The target is an SRPBCC family protein from Kocuria. Its binding site combines a largely hydrophobic helical surface, a cluster of arginines at one end, and neighboring loop and strand residues.

Target sequence: MDMTVTRTGPARPADVWAHYEQLDLWSTWAPHLTRVRSDVRTLRPGAEGTVTAVGLIPVPFWVLTVQPSLWRWSWRVRLGPVALLLEHDVAPAAGGGCRAGITVHGPAPVLLAYRPLMSWALRRLVRVTTPG

Starting minibinder, 93 residues: NLLEFVLKVYAKFLAFIDYLLDKADSKDIPDKEELKEGIEQFEAQFEDFEYIFKKYSNEEEDEEFAERFIKRMKKLVRTFVEDFLEEEEEEKQ

Co-folded model of the target and the binder:
């Protein structure tokens, strides 16, 4: 099953992209992701790591593609026996600000259970300011 | 079992997140007292789930995980509410 969640907001598209690129910033807009451990600090194809959910549940991940000039990237995560493929995009929104989208591929029950957290995280993400 | 416990707690958490999303999207912002009562109700439900799980569990490691999981979920609920209220304060500026 494929599921897409999209949000618009006042953030500059480049600031949204910076919050994807800098792994240490993930917990600032996705509060259910409490820790990121990775072999990289900046998002790169082939990067690997573990995101800790709610401070307790390790979720291994593998970054697949990163296209900075298009503000697109994709990665795979594993939650027990379940593998999810996530595709991210950022674009300028008509009238100003940004649009950010996540498309997730996986089993329907898992996607439906994750949808509220993705929606909340995207709502936060499209309101971010310039890092630093 | 532990998985069933985790799923029950997560289902209640999802309902709370959906509630907050609906309020944020509709601009129908509950006052602080309404949110406080909601948090207290969720925390009580989480504590009930923990109590029941520990009462029928025979595994100390599972009970310790359940305690930590409930503690983390309570903290997460409060974080979501704090984020929600902070955003409303900024919009008033």
């Amino acid at each position: 099953m494929d599921m897409t969640v999209t949000r618009t907001g006042p953030a500059r598209p480049a600031d949204v992209w910076a919050h994807y690129e800098q792994l240490d910033l993930w917990s600032t807009w996705a509060p259910h992701l409490t820790r990121v451990r990775s072999d990289v600090r900046t998002l790169r194809p082939g990067a690997e790591g573990t995101v800790t959910a709610v401070g307790l549940i390790p979720v291994p991940f593998w970054v697949l593609t990163v296209q900075p000039s298009l503000w697109r990237w994709s990665w795979r995560v594993r939650l027990g026996p379940v593998a999810l493929l996530l595709e991210h995009d950022v674009a300028p929104a008509a009238g100003g600000g940004c649009r950010a989208g996540i498309t997730v591929h996986g089993p329907a029950p898992v996607l439906l259970a994750y949808r509220p957290l993705m929606s909340w995280a995207l709502r936060r993400l499209v309101r971010v300011t310039t890092p630093g | 079992n532990l998985l069933e416990f985790v799923l029950k707690v997560y289902a209640k958490f999802l309902a709370f997140i959906d509630y907050l999303l609906d309020k944020a999207d509709s601009k129908d912002i509950p006052d602080k007292e309404e949110l406080k009562e909601g948090i207290e109700q969720f925390e009580a439900q989480f504590e009930d789930f923990e109590y029941i799980f520990k009462k029928y569990s025979n595994e100390e490691e599972d009970e310790e995980f359940a305690e930590r999981f409930i503690k983390r979920m309570k903290k997460l609920v409060r974080t979501f509410v704090e984020d929600f209220l902070e955003e409303e304060e900024e919009e008033k500026q």

Nothing here is measured; all structures and effects on binding are computed predictions.

At the start, binder helix 1 lies along target Ala113, Pro116, Leu117 and Trp120. Binder helix 3 runs from target Val54 and Leu56, past Pro31 and Trp120, to Arg123, Arg124 and Arg127, which it meets with acidic side chains. This design is the current lead until a mutant improves on it, and only an improving mutant's edits carry forward.

Flagging Y10K/L14F/D18E/R68E: predicted to be far looser than the current lead. Binder Tyr10 normally hydrogen-bonds to the backbone of target Ala113 and rests on Leu117. Binder Leu14 and Asp18 touch target Pro116, and binder Arg68 lies against target Leu56. The mutant has no reliable modelled placement, so the cause is unclear, though a lysine on that nonpolar surface may be costly.

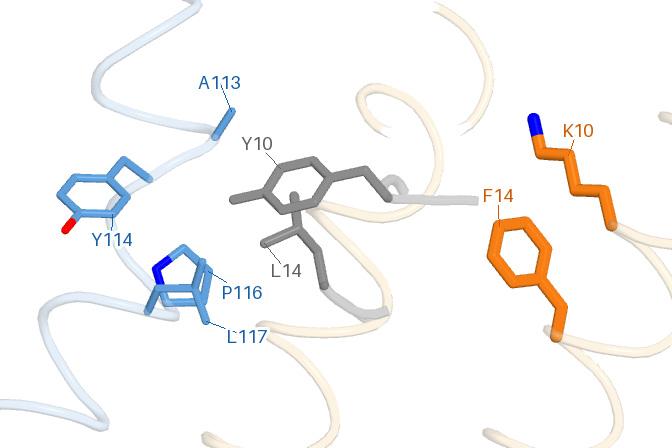
Y10K/L14F laid onto the earlier pose near target Ala113, Pro116 and Leu117, with old side chains gray, new ones orange and target residues blue. The close-ups each come from a single predicted structure, whose polar contacts are dashed; the discussion ignores those that don't recur across predictions.

Put simply, F65R is expected to make this binder stick less tightly. Binder Arg65 still meets target Leu56, but a flexible, charged side chain is probably a poorer partner for leucine than a phenyl ring. Elsewhere, helix 3 gains contact with target Trp120, while binder Leu20 loses it.

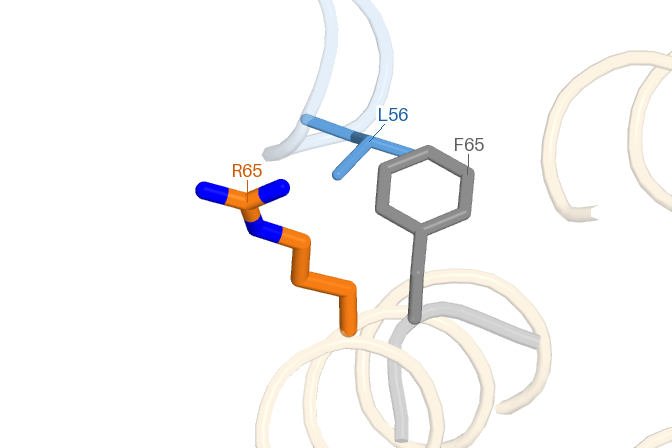
F65R beside target Leu56.

R72T/E87Y on the binder: predicted binding down against the current lead. Binder Thr72 keeps the arginine's contact with target Val54 but no longer reaches Leu56. Binder Tyr87 lies against target Arg123 and Arg127, without the salt bridges that glutamate makes to Arg123 and Arg124. Losing that charge is a plausible cost, although the two edits are not separated.

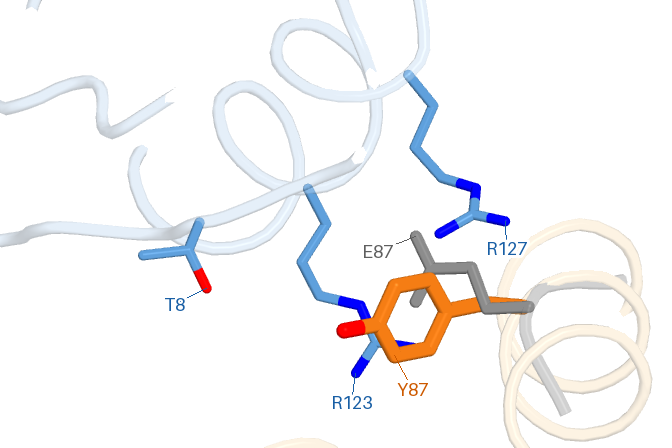
E87Y near target Thr8, Arg123 and Arg127, with the old binder laid onto the new pose.

Flagging Y10T/D25N: probably indistinguishable from the current lead in computed binding. Binder Thr10 gives up the tyrosine's contacts with target Ala113 and Leu117, and binder Asn25 drops the salt bridge to target Arg7. Binder Leu14 now reaches target Leu117, which may compensate. Neither original side chain seems indispensable here, but both stay.

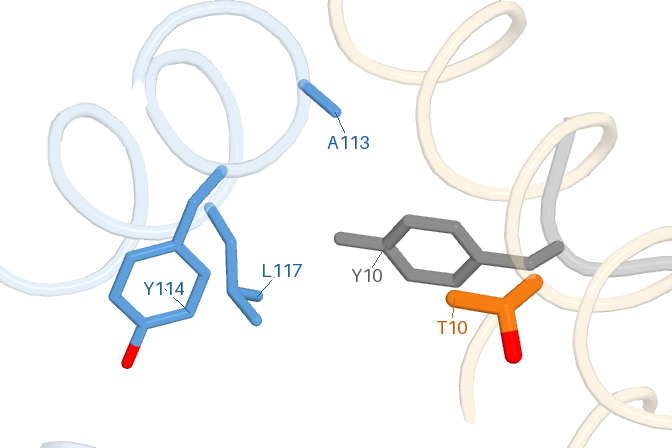
Y10T beside target Ala113, Tyr114 and Leu117.

Put simply, D18Y is predicted to make this binder stick more tightly. Binder residue 18 touches target Pro116 before and after, but an aromatic face probably suits the proline ring better than a carboxylate, which prefers water. The pose also shifts: binder Leu76, Thr79 and Asp83 engage target Trp120, the last through a hydrogen bond, as binder Leu20 lets go. This mutant becomes the current lead.

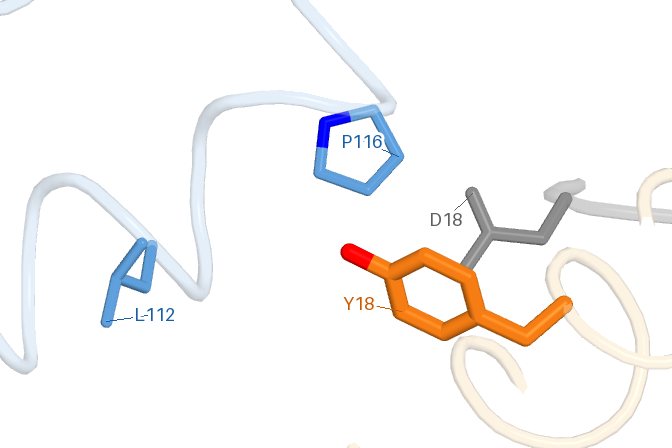
D18Y beside target Leu112 and Pro116.

Y10F/R72E/M73Q/F80P on the binder: predicted binding sharply down, with no dependable pose to inspect. Binder Phe10 lacks tyrosine's hydrogen-bonding hydroxyl, and the edits at 72 and 73 change charge and polarity near target Val54. Binder Pro80 removes a ring from target Trp120 and probably disrupts helix 3, since proline has no backbone amide hydrogen. It is a likely suspect, but is not tested alone.

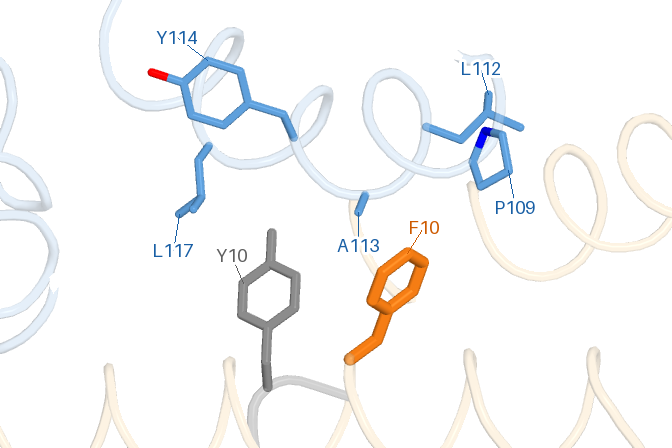
Y10F among target Ala113, Tyr114 and Leu117.

Flagging Y10R/F80L: modelled as much looser than the current lead. Binder Arg10 hydrogen-bonds to target Tyr114 instead of Ala113, and binder Phe13 and Leu14 lose packing along the target helix. Binder Leu80 still touches target Trp120, with a smaller surface. Given that threonine is tolerated at 10 in an earlier mutant, the loss may reflect the long cation or the missing ring at 80 more than the missing tyrosine.

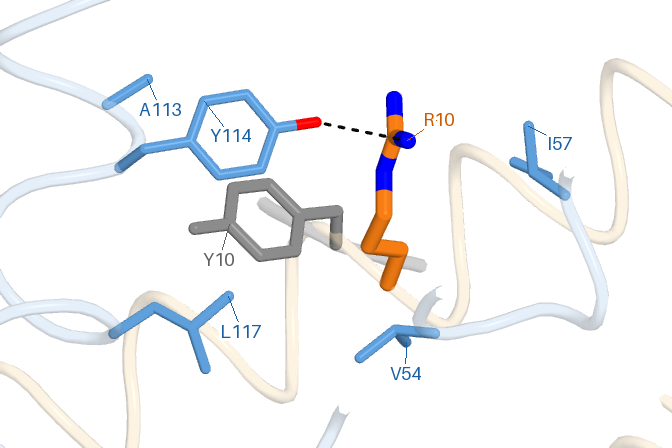
Y10R near target Ala113, Tyr114 and Leu117.

Put simply, E87L weakens this binder's predicted hold. In the current lead, binder Glu87 forms salt bridges with target Arg7 and Arg123. Leucine can lie against target Arg123 and Arg127 but cannot pair with their charges, and binder Glu90 also loses its bridge to Arg123. This single edit suggests that packing does not replace an acid here.

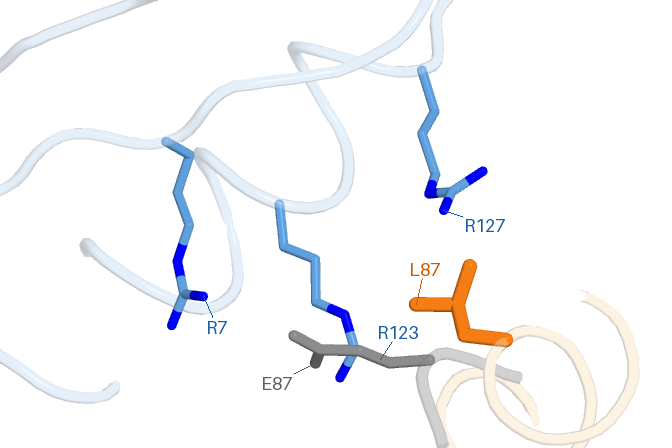
E87L among target Arg7, Arg123 and Arg127.

L14V/R72L/D83Y/E87A on the binder: computed binding far below the current lead. The edits shorten binder Leu14 beside target Pro116, replace binder Arg72 beside target Val54, and remove acids that pair with target Arg7, Arg123 and Arg124. Lost charge pairing would agree with E87L, but the complex is too uncertain to confirm it.

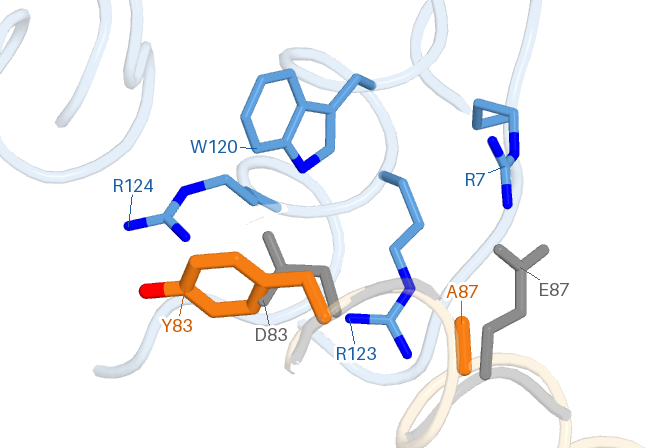
D83Y/E87A laid onto the earlier pose near target Arg7, Trp120, Arg123 and Arg124.

Flagging E86A/E87Y: expected to be looser than the current lead. Binder Glu86 bridges to target Arg123 and Arg127, whereas alanine makes no lasting contact. Binder Tyr87 again exchanges salt bridges for packing. Even an aromatic ring, often a good neighbor for arginine, appears not to make up for the missing acids.

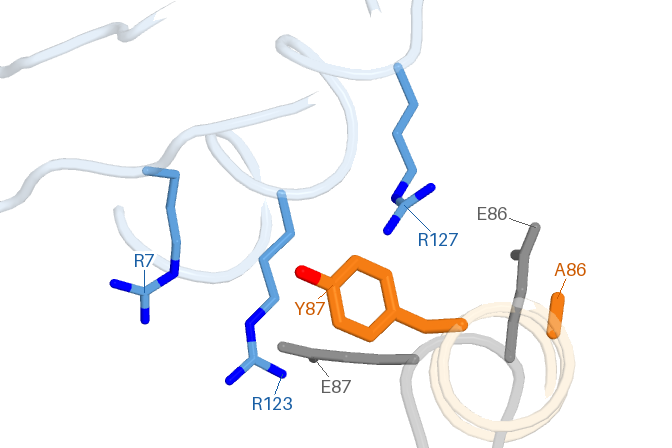
E86A/E87Y beside target Arg7, Arg123 and Arg127.

Put simply, F80H/D83E/E87R/E90Q is predicted to make this binder stick far less tightly. No trustworthy pose emerges. Binder Arg87 would bring positive charge to the target's arginines just as Gln90 removes a negative one, so repulsion is a reasonable guess. The more polar His80 and longer Glu83 on the binder could also fit target Trp120 less well.

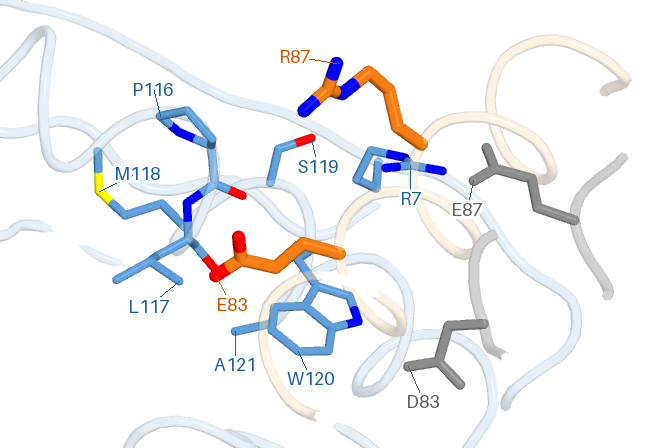
D83E/E87R laid onto the earlier pose near target Arg7, Ser119 and Trp120.

V6M/A11G/I70A/R72N on the binder: modelled binding down. Binder Met6 only grazes target Ile57, and binder Asn72 swaps packing on target Val54 for a hydrogen bond to its backbone. Binder positions 11 and 70 make no persistent target contact either way, but glycine and a smaller side chain may destabilize the helical bundle. Distant salt bridges to target Arg7 and Arg123 also disappear, leaving no clear single cause.

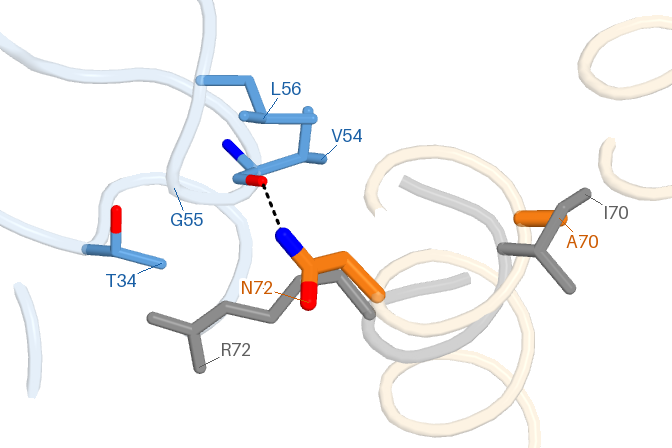
I70A/R72N with target Val54, Gly55 and Leu56.

Flagging E64D: predicted to bind about as well as the current lead. Neither acid at binder position 64 engages the target, and the charge is conserved, so little change is unsurprising. Glutamate stays.

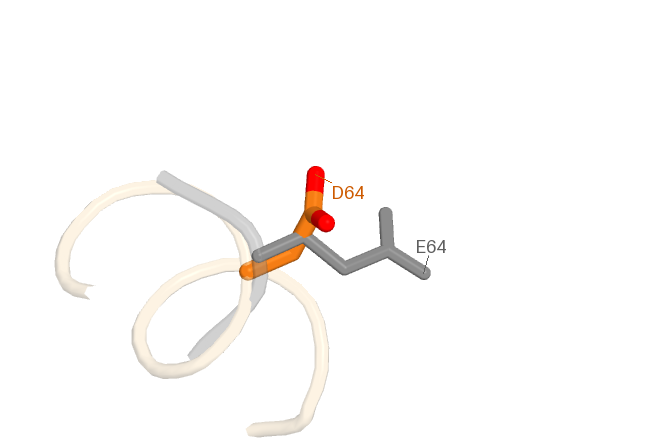
E64D, with no target residue near enough to draw.

Put simply, Y18W makes this binder's computed grip much weaker. Binder Trp18 keeps the contact with target Pro116 and adds Arg115. Meanwhile, binder Asp83 loses packing on target Trp120, and binder Glu90 its bridge to target Arg123. The larger ring may unsettle the fit, but the contacts do not fully explain so large a drop.

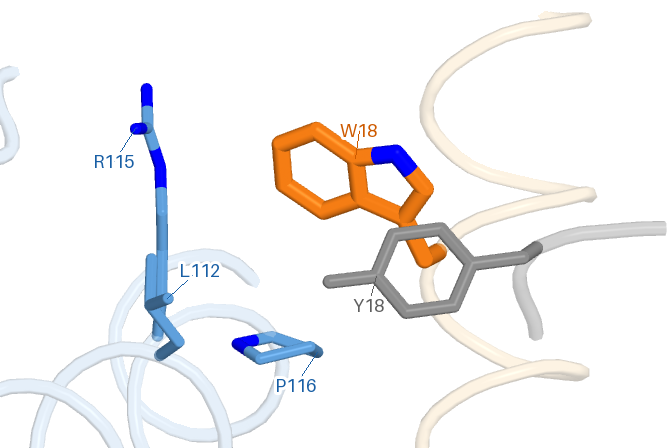
Y18W beside target Leu112, Arg115 and Pro116.

I17Y/A24R/Y56K/R72A on the binder: predicted binding up against the current lead. Binder Tyr17 takes over isoleucine's contact with target Pro116, and binder Ala72 still reaches target Val54. Binder positions 24 and 56 have no stable target contact, while binder Phe13 newly meets target Trp120. Another ring on the proline or a small nonpolar group beside the valine could help, but neither is isolated. All four edits carry forward.

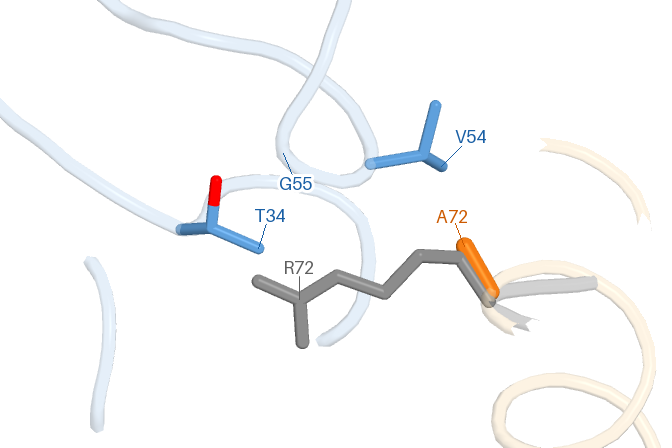
R72A near target Thr34, Val54 and Gly55.

Flagging L21E/T79Q: expected to be tighter than the current lead. Binder Leu21 has no consistent target contact at this stage, and its replacement glutamate brushes target Arg123, where negative charge may help. Binder Gln79 keeps threonine's contact with target Trp120, using a longer side chain. However, binder Arg24 now approaches the like-charged target Arg123, and binder Glu90 loses its bridge there, so the contacts explain the gain poorly. Both edits are kept.

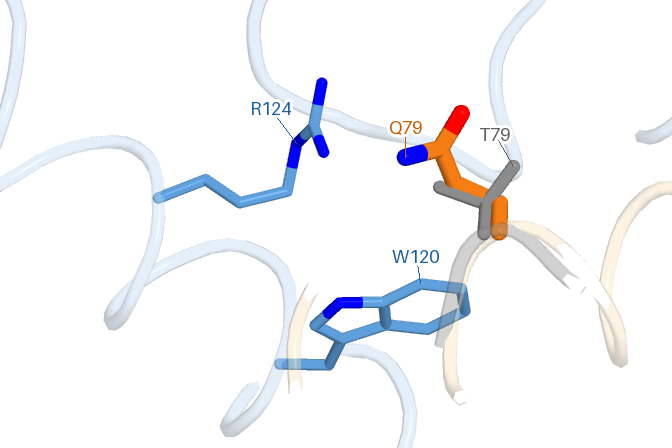
T79Q beside target Trp120 and Arg124.

Put simply, Y18K/F65Q/R68M/F69H is predicted to make this binder stick less tightly. Binder Lys18 loses target Pro116, probably undoing the benefit of tyrosine. Binder Gln65 and His69 still touch target Leu56 but are more polar than the phenylalanines. Binder Met68 loses arginine's hydrogen bond to the backbone of target Gly55, and a new one from binder His69 to the backbone of target Val54 apparently does not compensate.

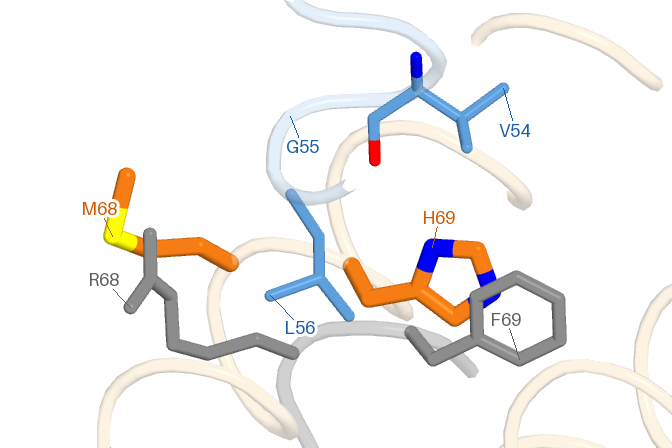
R68M/F69H beside target Val54, Gly55 and Leu56.

The best design overall is the L21E/T79Q mutant, which carries I17Y/D18Y/L21E/A24R/Y56K/R72A/T79Q relative to the start. It is predicted to bind far better than the starting design, with a confidently modelled interface.

Final sequence: NLLEFVLKVYAKFLAFYYYLEDKRDSKDIPDKEELKEGIEQFEAQFEDFEYIFKKKSNEEEDEEFAERFIKAMKKLVRQFVEDFLEEEEEEKQ

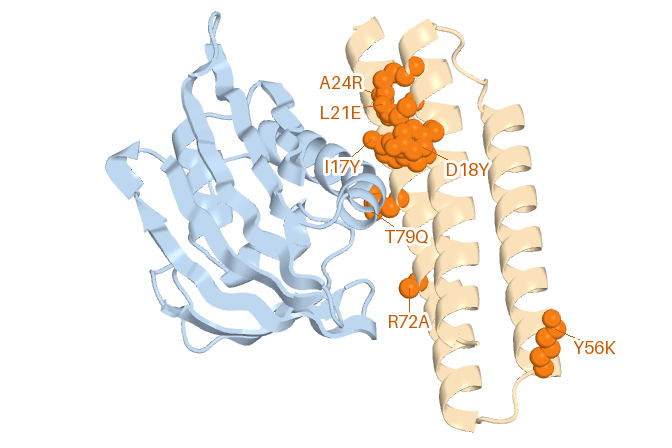
The whole final complex, with the target pale blue, the binder pale orange and side chains that differ from the start as orange spheres.

Against this target, the predictions favor a hydrophobic, aromatic face that ends in an acidic patch. On binder helix 1, Tyr18 against target Pro116 has the clearest support, outperforming both aspartate and tryptophan. Binder Leu14 and Tyr17 share that proline, while binder Tyr10 and Phe13 cover target Leu117, although position 10 shows some tolerance for threonine.

On binder helix 3, they favor Phe65, Arg68 and Phe69 around target Leu56, and accept alanine at 72 beside target Val54. Binder Leu76, Gln79, Phe80 and Asp83 surround target Trp120, and acids at binder positions 83, 87 and 90 pair with the target's arginines, with the firmest evidence for Glu87.

The predictions argue against neutralizing binder position 87, placing arginine at 65 or enlarging 18 to tryptophan. Positive charge at 10 or 87, and proline or glycine within the binder's helices, also look unfavorable, though that evidence comes only from combined edits.